Q: This site on Type II secretion system protein N, from Gammaproteobacteria, mixes greasy side chains with polar and charged groups. How does a binder make up for the water it displaces there?

The target is: MKKRYYIIITVLSYLFFTLSNVPAAKVISLAEEYTQLPVKLYGVHGSLWNGSAEKIILKGKPPVDNIQWSINPAMLLLAQLNAEVKASIKNQNLIGDINISALGNISASDIRARIDAPVMQELIQMPLGELGGTFNINIESLQLKQKALPIVKGSLKWKNAKLTIVETVDLGFVDLLIDTNDNEQLTAKVANKKGQILLDGSASLDNNKAYNLNLRLTPDVNATDSIRQSITMFSKRQTDGSFLVKRKGNLRDLGL

The starting minibinder, 64 residues long, is: DPYYHHLKGIYQPFKDIILGDLNKKELRYVLKIFLKRFQKKYKETGSEDIKNVIKFVKDDLKKL

Predicted complex (target, then binder):
Amino acid sequence: MKKRYYIIITVLSYLFFTLSNVPAAKVISLAEEYTQLPVKLYGVHGSLWNGSAEKIILKGKPPVDNIQWSINPAMLLLAQLNAEVKASIKNQNLIGDINISALGNISASDIRARIDAPVMQELIQMPLGELGGTFNINIESLQLKQKALPIVKGSLKWKNAKLTIVETVDLGFVDLLIDTNDNEQLTAKVANKKGQILLDGSASLDNNKAYNLNLRLTPDVNATDSIRQSITMFSKRQTDGSFLVKRKGNLRDLGL
Amino acid sequence: DPYYHHLKGIYQPFKDIILGDLNKKELRYVLKIFLKRFQKKYKETGSEDIKNVIKFVKDDLKKL
Repeated sequence: MKKRYYIIITVLSYLFFTLSNVPAAKVISLAEEYTQLPVKLYGVHGSLWNGSAEKIILKGKPPVDNIQWSINPAMLLLAQLNAEVKASIKNQNLIGDINISALGNISASDIRARIDAPVMQELIQMPLGELGGTFNINIESLQLKQKALPIVKGSLKWKNAKLTIVETVDLGFVDLLIDTNDNEQLTAKVANKKGQILLDGSASLDNNKAYNLNLRLTPDVNATDSIRQSITMFSKRQTDGSFLVKRKGNLRDLGL
Repeated sequence: DPYYHHLKGIYQPFKDIILGDLNKKELRYVLKIFLKRFQKKYKETGSEDIKNVIKFVKDDLKKL
């Protein structure tokens, strides 16, 4: 009597067991055969859904080490590739959730990383000056857009911050808040505590590549004469004893 | 070389945005400090990236 129920249950159980136990190495090997992936994975372990790789090599980018992923299979039913990812780049650990839609839309959430300032300087390829301290990155959400600025909400906390352009300045604890506002402008607000210079300000960039930077510098009572003299090179002194750095323009005029 | 163009894309905005209000004397002073630091780093590392930045700084110093 219920022979077709047993057949249906058996088929569904077989499919569930098979899909749940797909080895990550086999899927990646098949994908490399069919898609000419721009990446190469080494030391792949675990299942498709919960796997790891010891190293990922990306063309023209630093290698990613010790990647671990956990793919949510229920999201595939919604045509979304959703994964929690943990990885290392230059011995700096990061974690985040990544989502790729069937239409190719890429987003991420809950990105957390701790990056030493010299490594951060290397990763962003900013060789000018010297950065000291440690960056704590917390990106609540990131949505990549085609031909437009990303939609971003998050923070970057720069601890034991040191900046050297002419001489080394202790900036203490710098807090940078990044947000895309309702007008699709990428905005940043910066402030610090316990530095030789009190720093506060904002920056914006819009989809027409127009930027605006407003930064106020106030020397702390412990600031040396050398630091005070350096500030006057970069800023306009105000009547209240603070210094203003105001820059605006268009990135197109800078070749960006 | 695409890496050369990327480094110029960082150097040019830094010079124009951050150092933009410096007069020629002040800019020459800062660029000479950068040149000395980068030459030391190049001697220590042999990095082609540093060599390219040194070239950007030297070219700007010639214009001043």

A: In principle, by matching shapes and giving buried polar groups new partners. Every structure and binding verdict here comes from computation, with no experimental measurement behind it.

Q: What happens with binder His6 to Gln and Ile18 to Met?

A: The design is about level with the start by the score, so neither substitution is kept. Both lie in helix 1. The binder cannot be placed reliably on the target before or after, leaving no contacts to interpret.

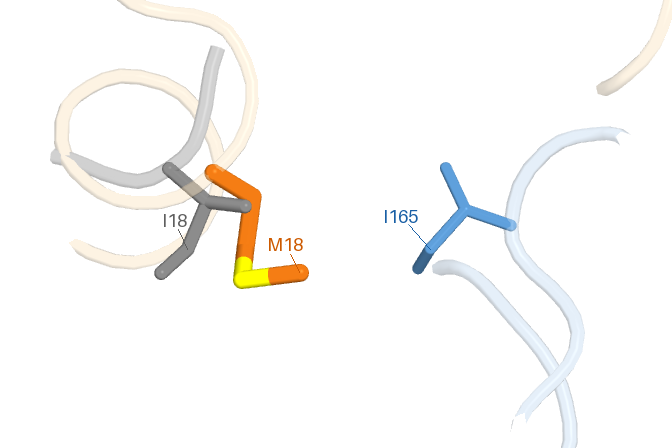
Binder Ile18 to Met beside target Ile165, with the old side chain gray, the new one orange and the target blue. Throughout, dashed lines are the polar contacts of just the one model drawn; the text goes by what most predictions agree on, which may be fewer bonds.

Q: And binder Tyr29 to Ala?

A: It is inferior by the score, and the start stands. Helix 2 loses a large aromatic side chain, but with the placement still uncertain, no contact explains the drop.

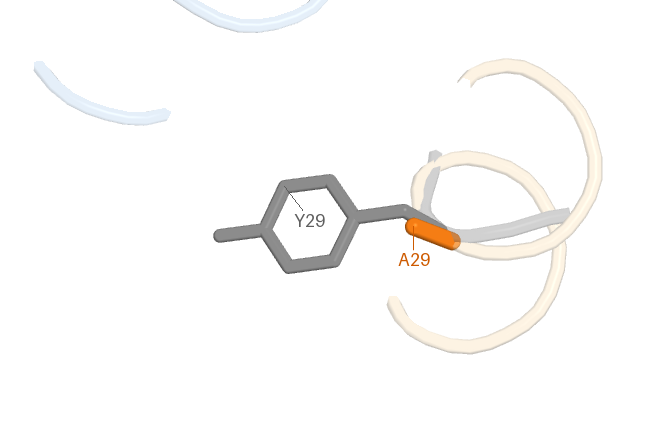
Binder Tyr29 to Ala, with the old binder overlaid on the new pose and no target residue near enough to draw.

Q: What about binder Glu26 to Ser with Arg37 to Glu?

A: By the score, this pair is inferior to the start and is dropped. It removes one charge from helix 2 and reverses another. Their effects cannot be separated, and neither design has a dependable pose.

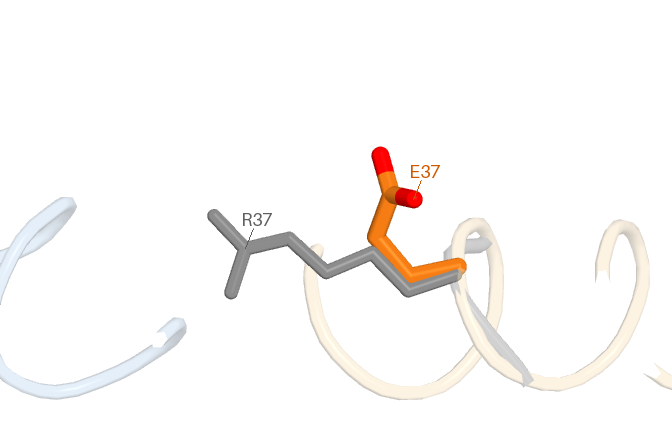
Binder Arg37 to Glu, with the old binder superposed on the new pose and no target residue within drawing range.

Q: How do binder Phe14 to Gln and Phe38 to Gln fare?

A: Together they are inferior by the score, so both phenylalanines stay. Polar amides replace aromatic rings in helices 1 and 2, which might cost hydrophobic burial, but the complex is too uncertain to say where.

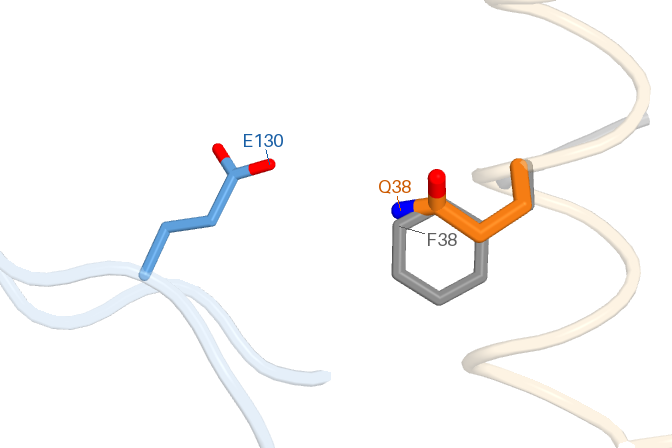
Binder Phe38 to Gln near target Glu130, with the old binder overlaid on the new pose.

Q: And binder Tyr3 to Asn with Arg37 to Thr?

A: The score is essentially unchanged, and the start remains the best design so far. Smaller polar side chains in helices 1 and 2 leave the binder's position unresolved.

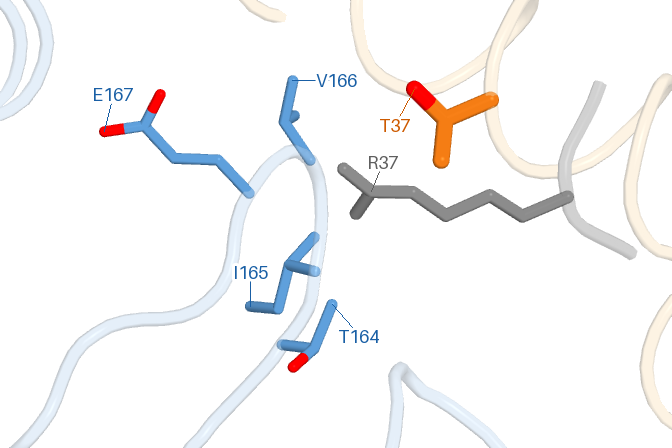
Binder Arg37 to Thr beside target Thr164, Ile165, Val166 and Glu167.

Q: What does binder Leu22 to Val do?

A: This design is far superior by the score and becomes the best so far. The binder now has a credible pose, with Val22, in the loop between helices 1 and 2, resting against Met233 and Phe234 of a target helix. Valine is still greasy but shorter and branched nearer the backbone, which may help the loop settle on that nonpolar pair.

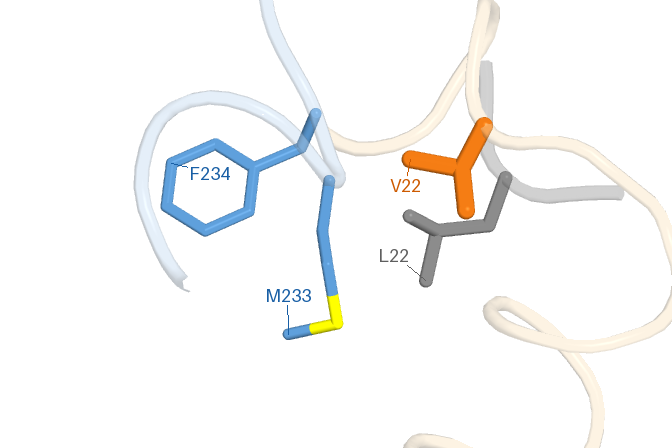
Binder Leu22 to Val beside target Met233 and Phe234.

Q: With Val22 in place, what about binder Phe34 to Ile?

A: It is superior by the score and is carried forward. In helix 2, Phe34 touches target loop residues Leu128 and Ile165, whereas Ile34 meets only Leu128. Binder Tyr11 also gains contact with Leu128, so the smaller hydrophobe may let its neighbors close around that leucine.

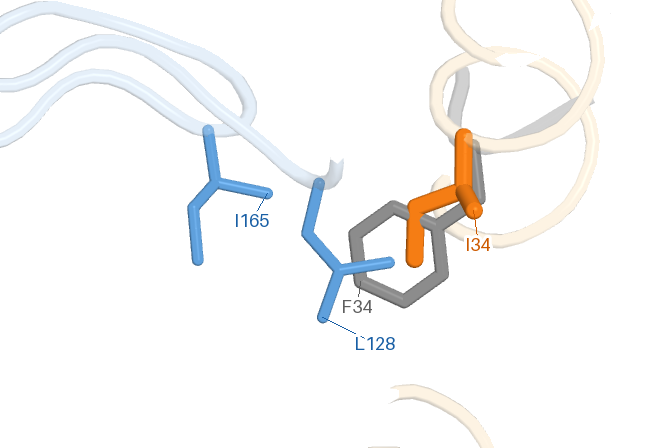
Binder Phe34 to Ile beside target Leu128 and Ile165.

Q: What about binder Phe14 to Gln on its own?

A: The result is far inferior by the score to the best design so far, and Phe14 stays. Its ring lies against target Leu128 and Ile165. Glutamine instead touches target Met126 and Pro127 and hydrogen bonds to the Gln125 backbone. The pose shifts, bringing some new contacts but costing binder His6 its hydrogen bonds to the backbone of target Ile124 and Gln125. A polar amide seems a poor replacement for a ring covering greasy side chains.

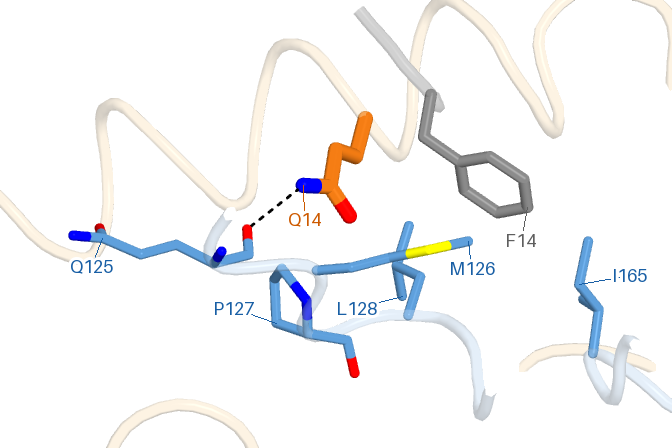
Binder Phe14 to Gln among target Gln125, Met126, Pro127, Leu128 and Ile165.

Q: How does binder Val53 to Tyr fare?

A: It is inferior by the score and is set aside. Val53, in helix 3, has no consistent target partner, while tyrosine reaches target Pro127. The binder moves, and its Pro13 meets target Leu254, but its His6 loses those same hydrogen bonds and its Tyr3 leaves target Gln125. Here the gains apparently fail to cover the losses.

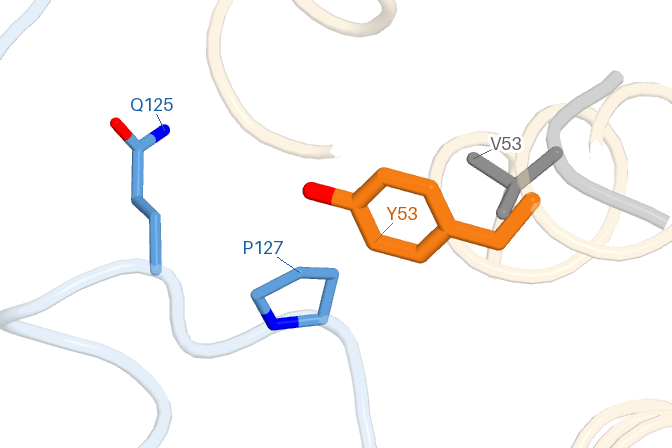
Binder Val53 to Tyr near target Gln125 and Pro127, with the old binder overlaid on the new pose.

Q: What if binder Val22 goes back to Leu?

A: The reversal is inferior by the score, so valine remains. Both side chains contact target Met233 and Phe234, and binder Pro13 even gains contact with target Leu254. The contacts do not explain the preference, though a subtler difference in fit might.

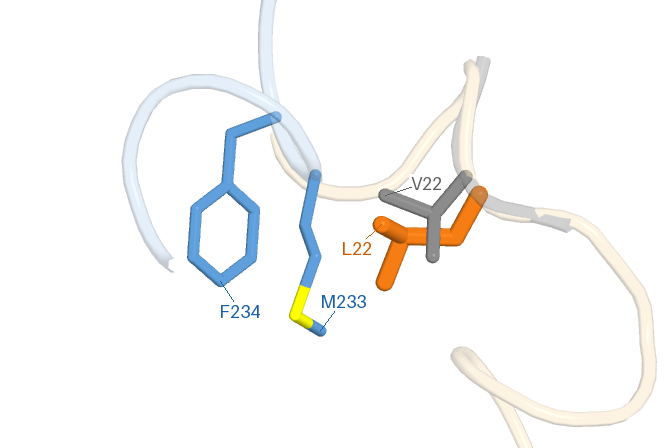
Binder Val22 to Leu beside target Met233 and Phe234.

Q: And binder Asp16 to Leu with Glu26 to Arg?

A: That design is inferior by the score, and neither substitution is kept. Position 16, in helix 1, still touches target Leu254. Position 26, in helix 2, still touches target Met233 and adds a hydrogen bond to the Thr232 backbone. However, binder Asp21 loses its salt bridge with target Arg247. That loss may matter, but it cannot be assigned to either substitution.

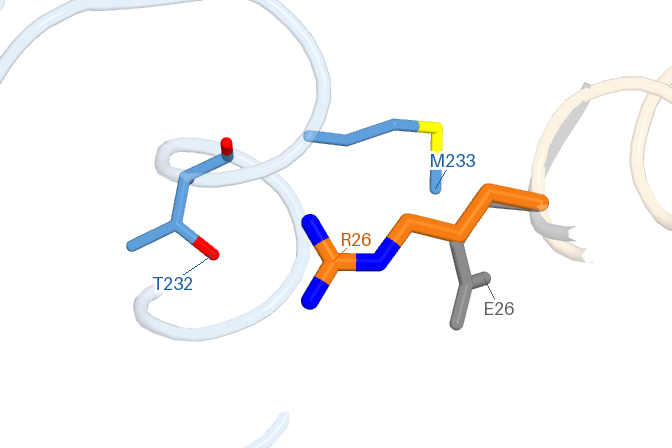
Binder Glu26 to Arg beside target Thr232 and Met233.

Q: What comes of binder Ile18 to Leu?

A: The score shows a near tie, and Ile18 stays. Its backbone hydrogen bond to target Arg247 gives way to glancing contacts with target strand residues Leu213 and Val245, while binder Tyr11 leaves target Leu128. The similar size and greasiness of the two isomers may explain the tolerance.

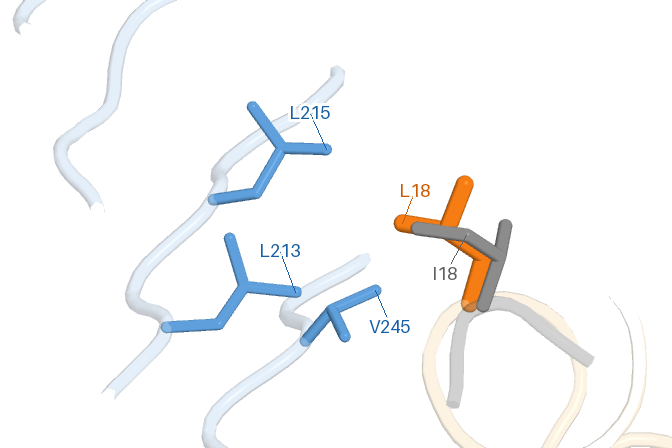
Binder Ile18 to Leu near target Leu213, Leu215 and Val245.

Q: What about binder Pro13 to Leu together with Val53 to Tyr?

A: By the score the pair is far superior, giving a new best design so far. In helix 1, Pro13 touches only target Leu256, whereas leucine nestles among Tyr211, Leu251, Leu254 and Leu256. Binder Tyr53 again reaches target Pro127. The pose shifts, with binder Ile10 gaining target Leu256 and binder Phe14 gaining Met126 and Pro127, although the His6 hydrogen bonds go.

Leucine plausibly fills a hydrophobic patch, and it restores a backbone NH that proline lacks. Since Tyr53 alone is inferior, its value seems to depend on Leu13, though no design pairs Leu13 with Val53.

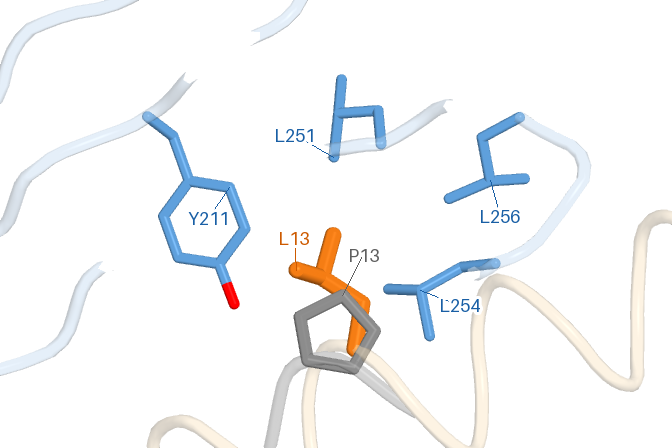
Binder Pro13 to Leu among target Tyr211, Leu251, Leu254 and Leu256.

Q: From there, what does binder Gly9 to Met do?

A: It makes the design inferior by the score, so glycine stays. Gly9, in helix 1, only grazes target Leu254 and Leu256, and methionine meets both more fully. Yet despite some gains elsewhere, binder Asp21 loses target Ser235 and its salt bridge with Arg247, and binder Val22 leaves target Met233. Extra bulk here may unseat the binder's loop.

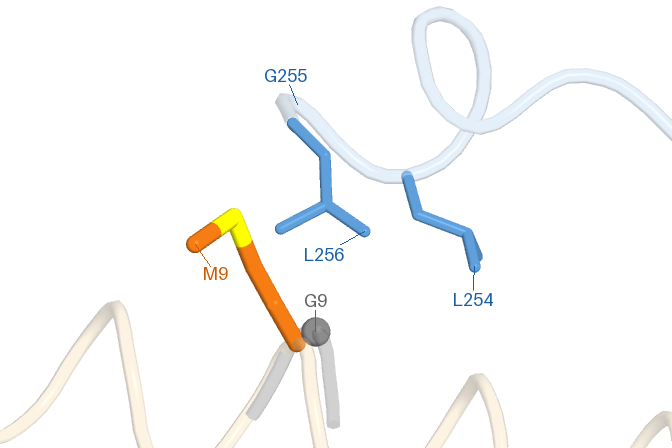
Binder Gly9 to Met beside target Leu254, Gly255 and Leu256.

Q: And binder Tyr53 to Thr?

A: Threonine is far inferior by the score, and tyrosine is retained. The contact with target Pro127 disappears, and binder Ile10, Tyr11 and Gln12 lose target Leu256, Leu128 and Leu254, respectively. The binder's His6 hydrogen bonds return without making up the difference. With Leu13 present, the ring on Pro127 seems to help keep helix 1 seated.

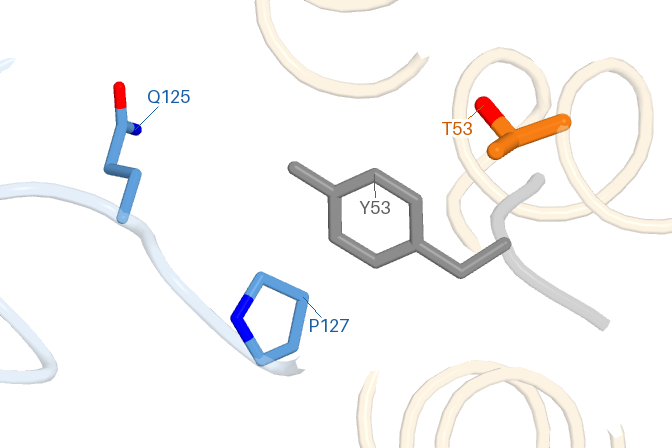
Binder Tyr53 to Thr near target Gln125 and Pro127.

Q: Which design is best overall?

A: The one carrying Pro13 to Leu, Leu22 to Val, Phe34 to Ile and Val53 to Tyr. It is far superior to the start by the score, and its interface is predicted with confidence.

Its sequence is: DPYYHHLKGIYQLFKDIILGDVNKKELRYVLKIILKRFQKKYKETGSEDIKNYIKFVKDDLKKL

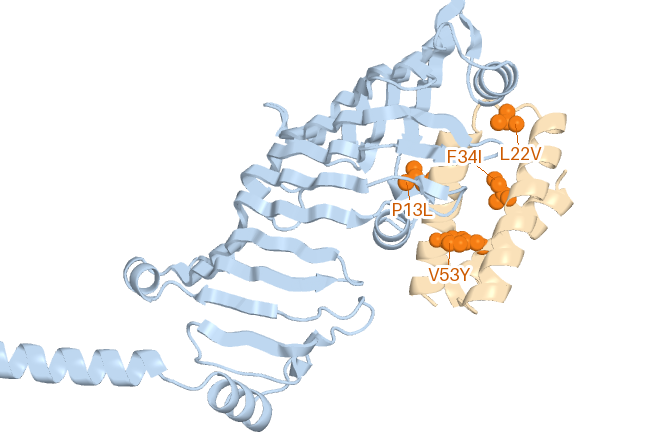
The whole final complex, with the target pale blue, the binder pale orange and side chains that differ from the start as orange spheres.

Q: What does this target want from a binder?

A: The predictions favor fitted hydrophobic side chains on three patches. Binder Leu13 sits in the cluster of target Tyr211, Leu251, Leu254 and Leu256. A compact Val22 meets target Met233 and Phe234. The target loop from Met126 to Leu128 takes the binder's aromatic Phe14 and Phe38, its aliphatic Ile34 and, when Leu13 is present, its Tyr53 ring. Modelled salt bridges join binder Asp21 to target Arg247 and binder Lys41 to target Glu130, though neither is probed directly.

The predictions disfavor a polar amide at binder position 14, leucine at 22, methionine's bulk at 9 and a short threonine at 53. They also suggest avoiding added contacts that come at the expense of the Asp21 salt bridge.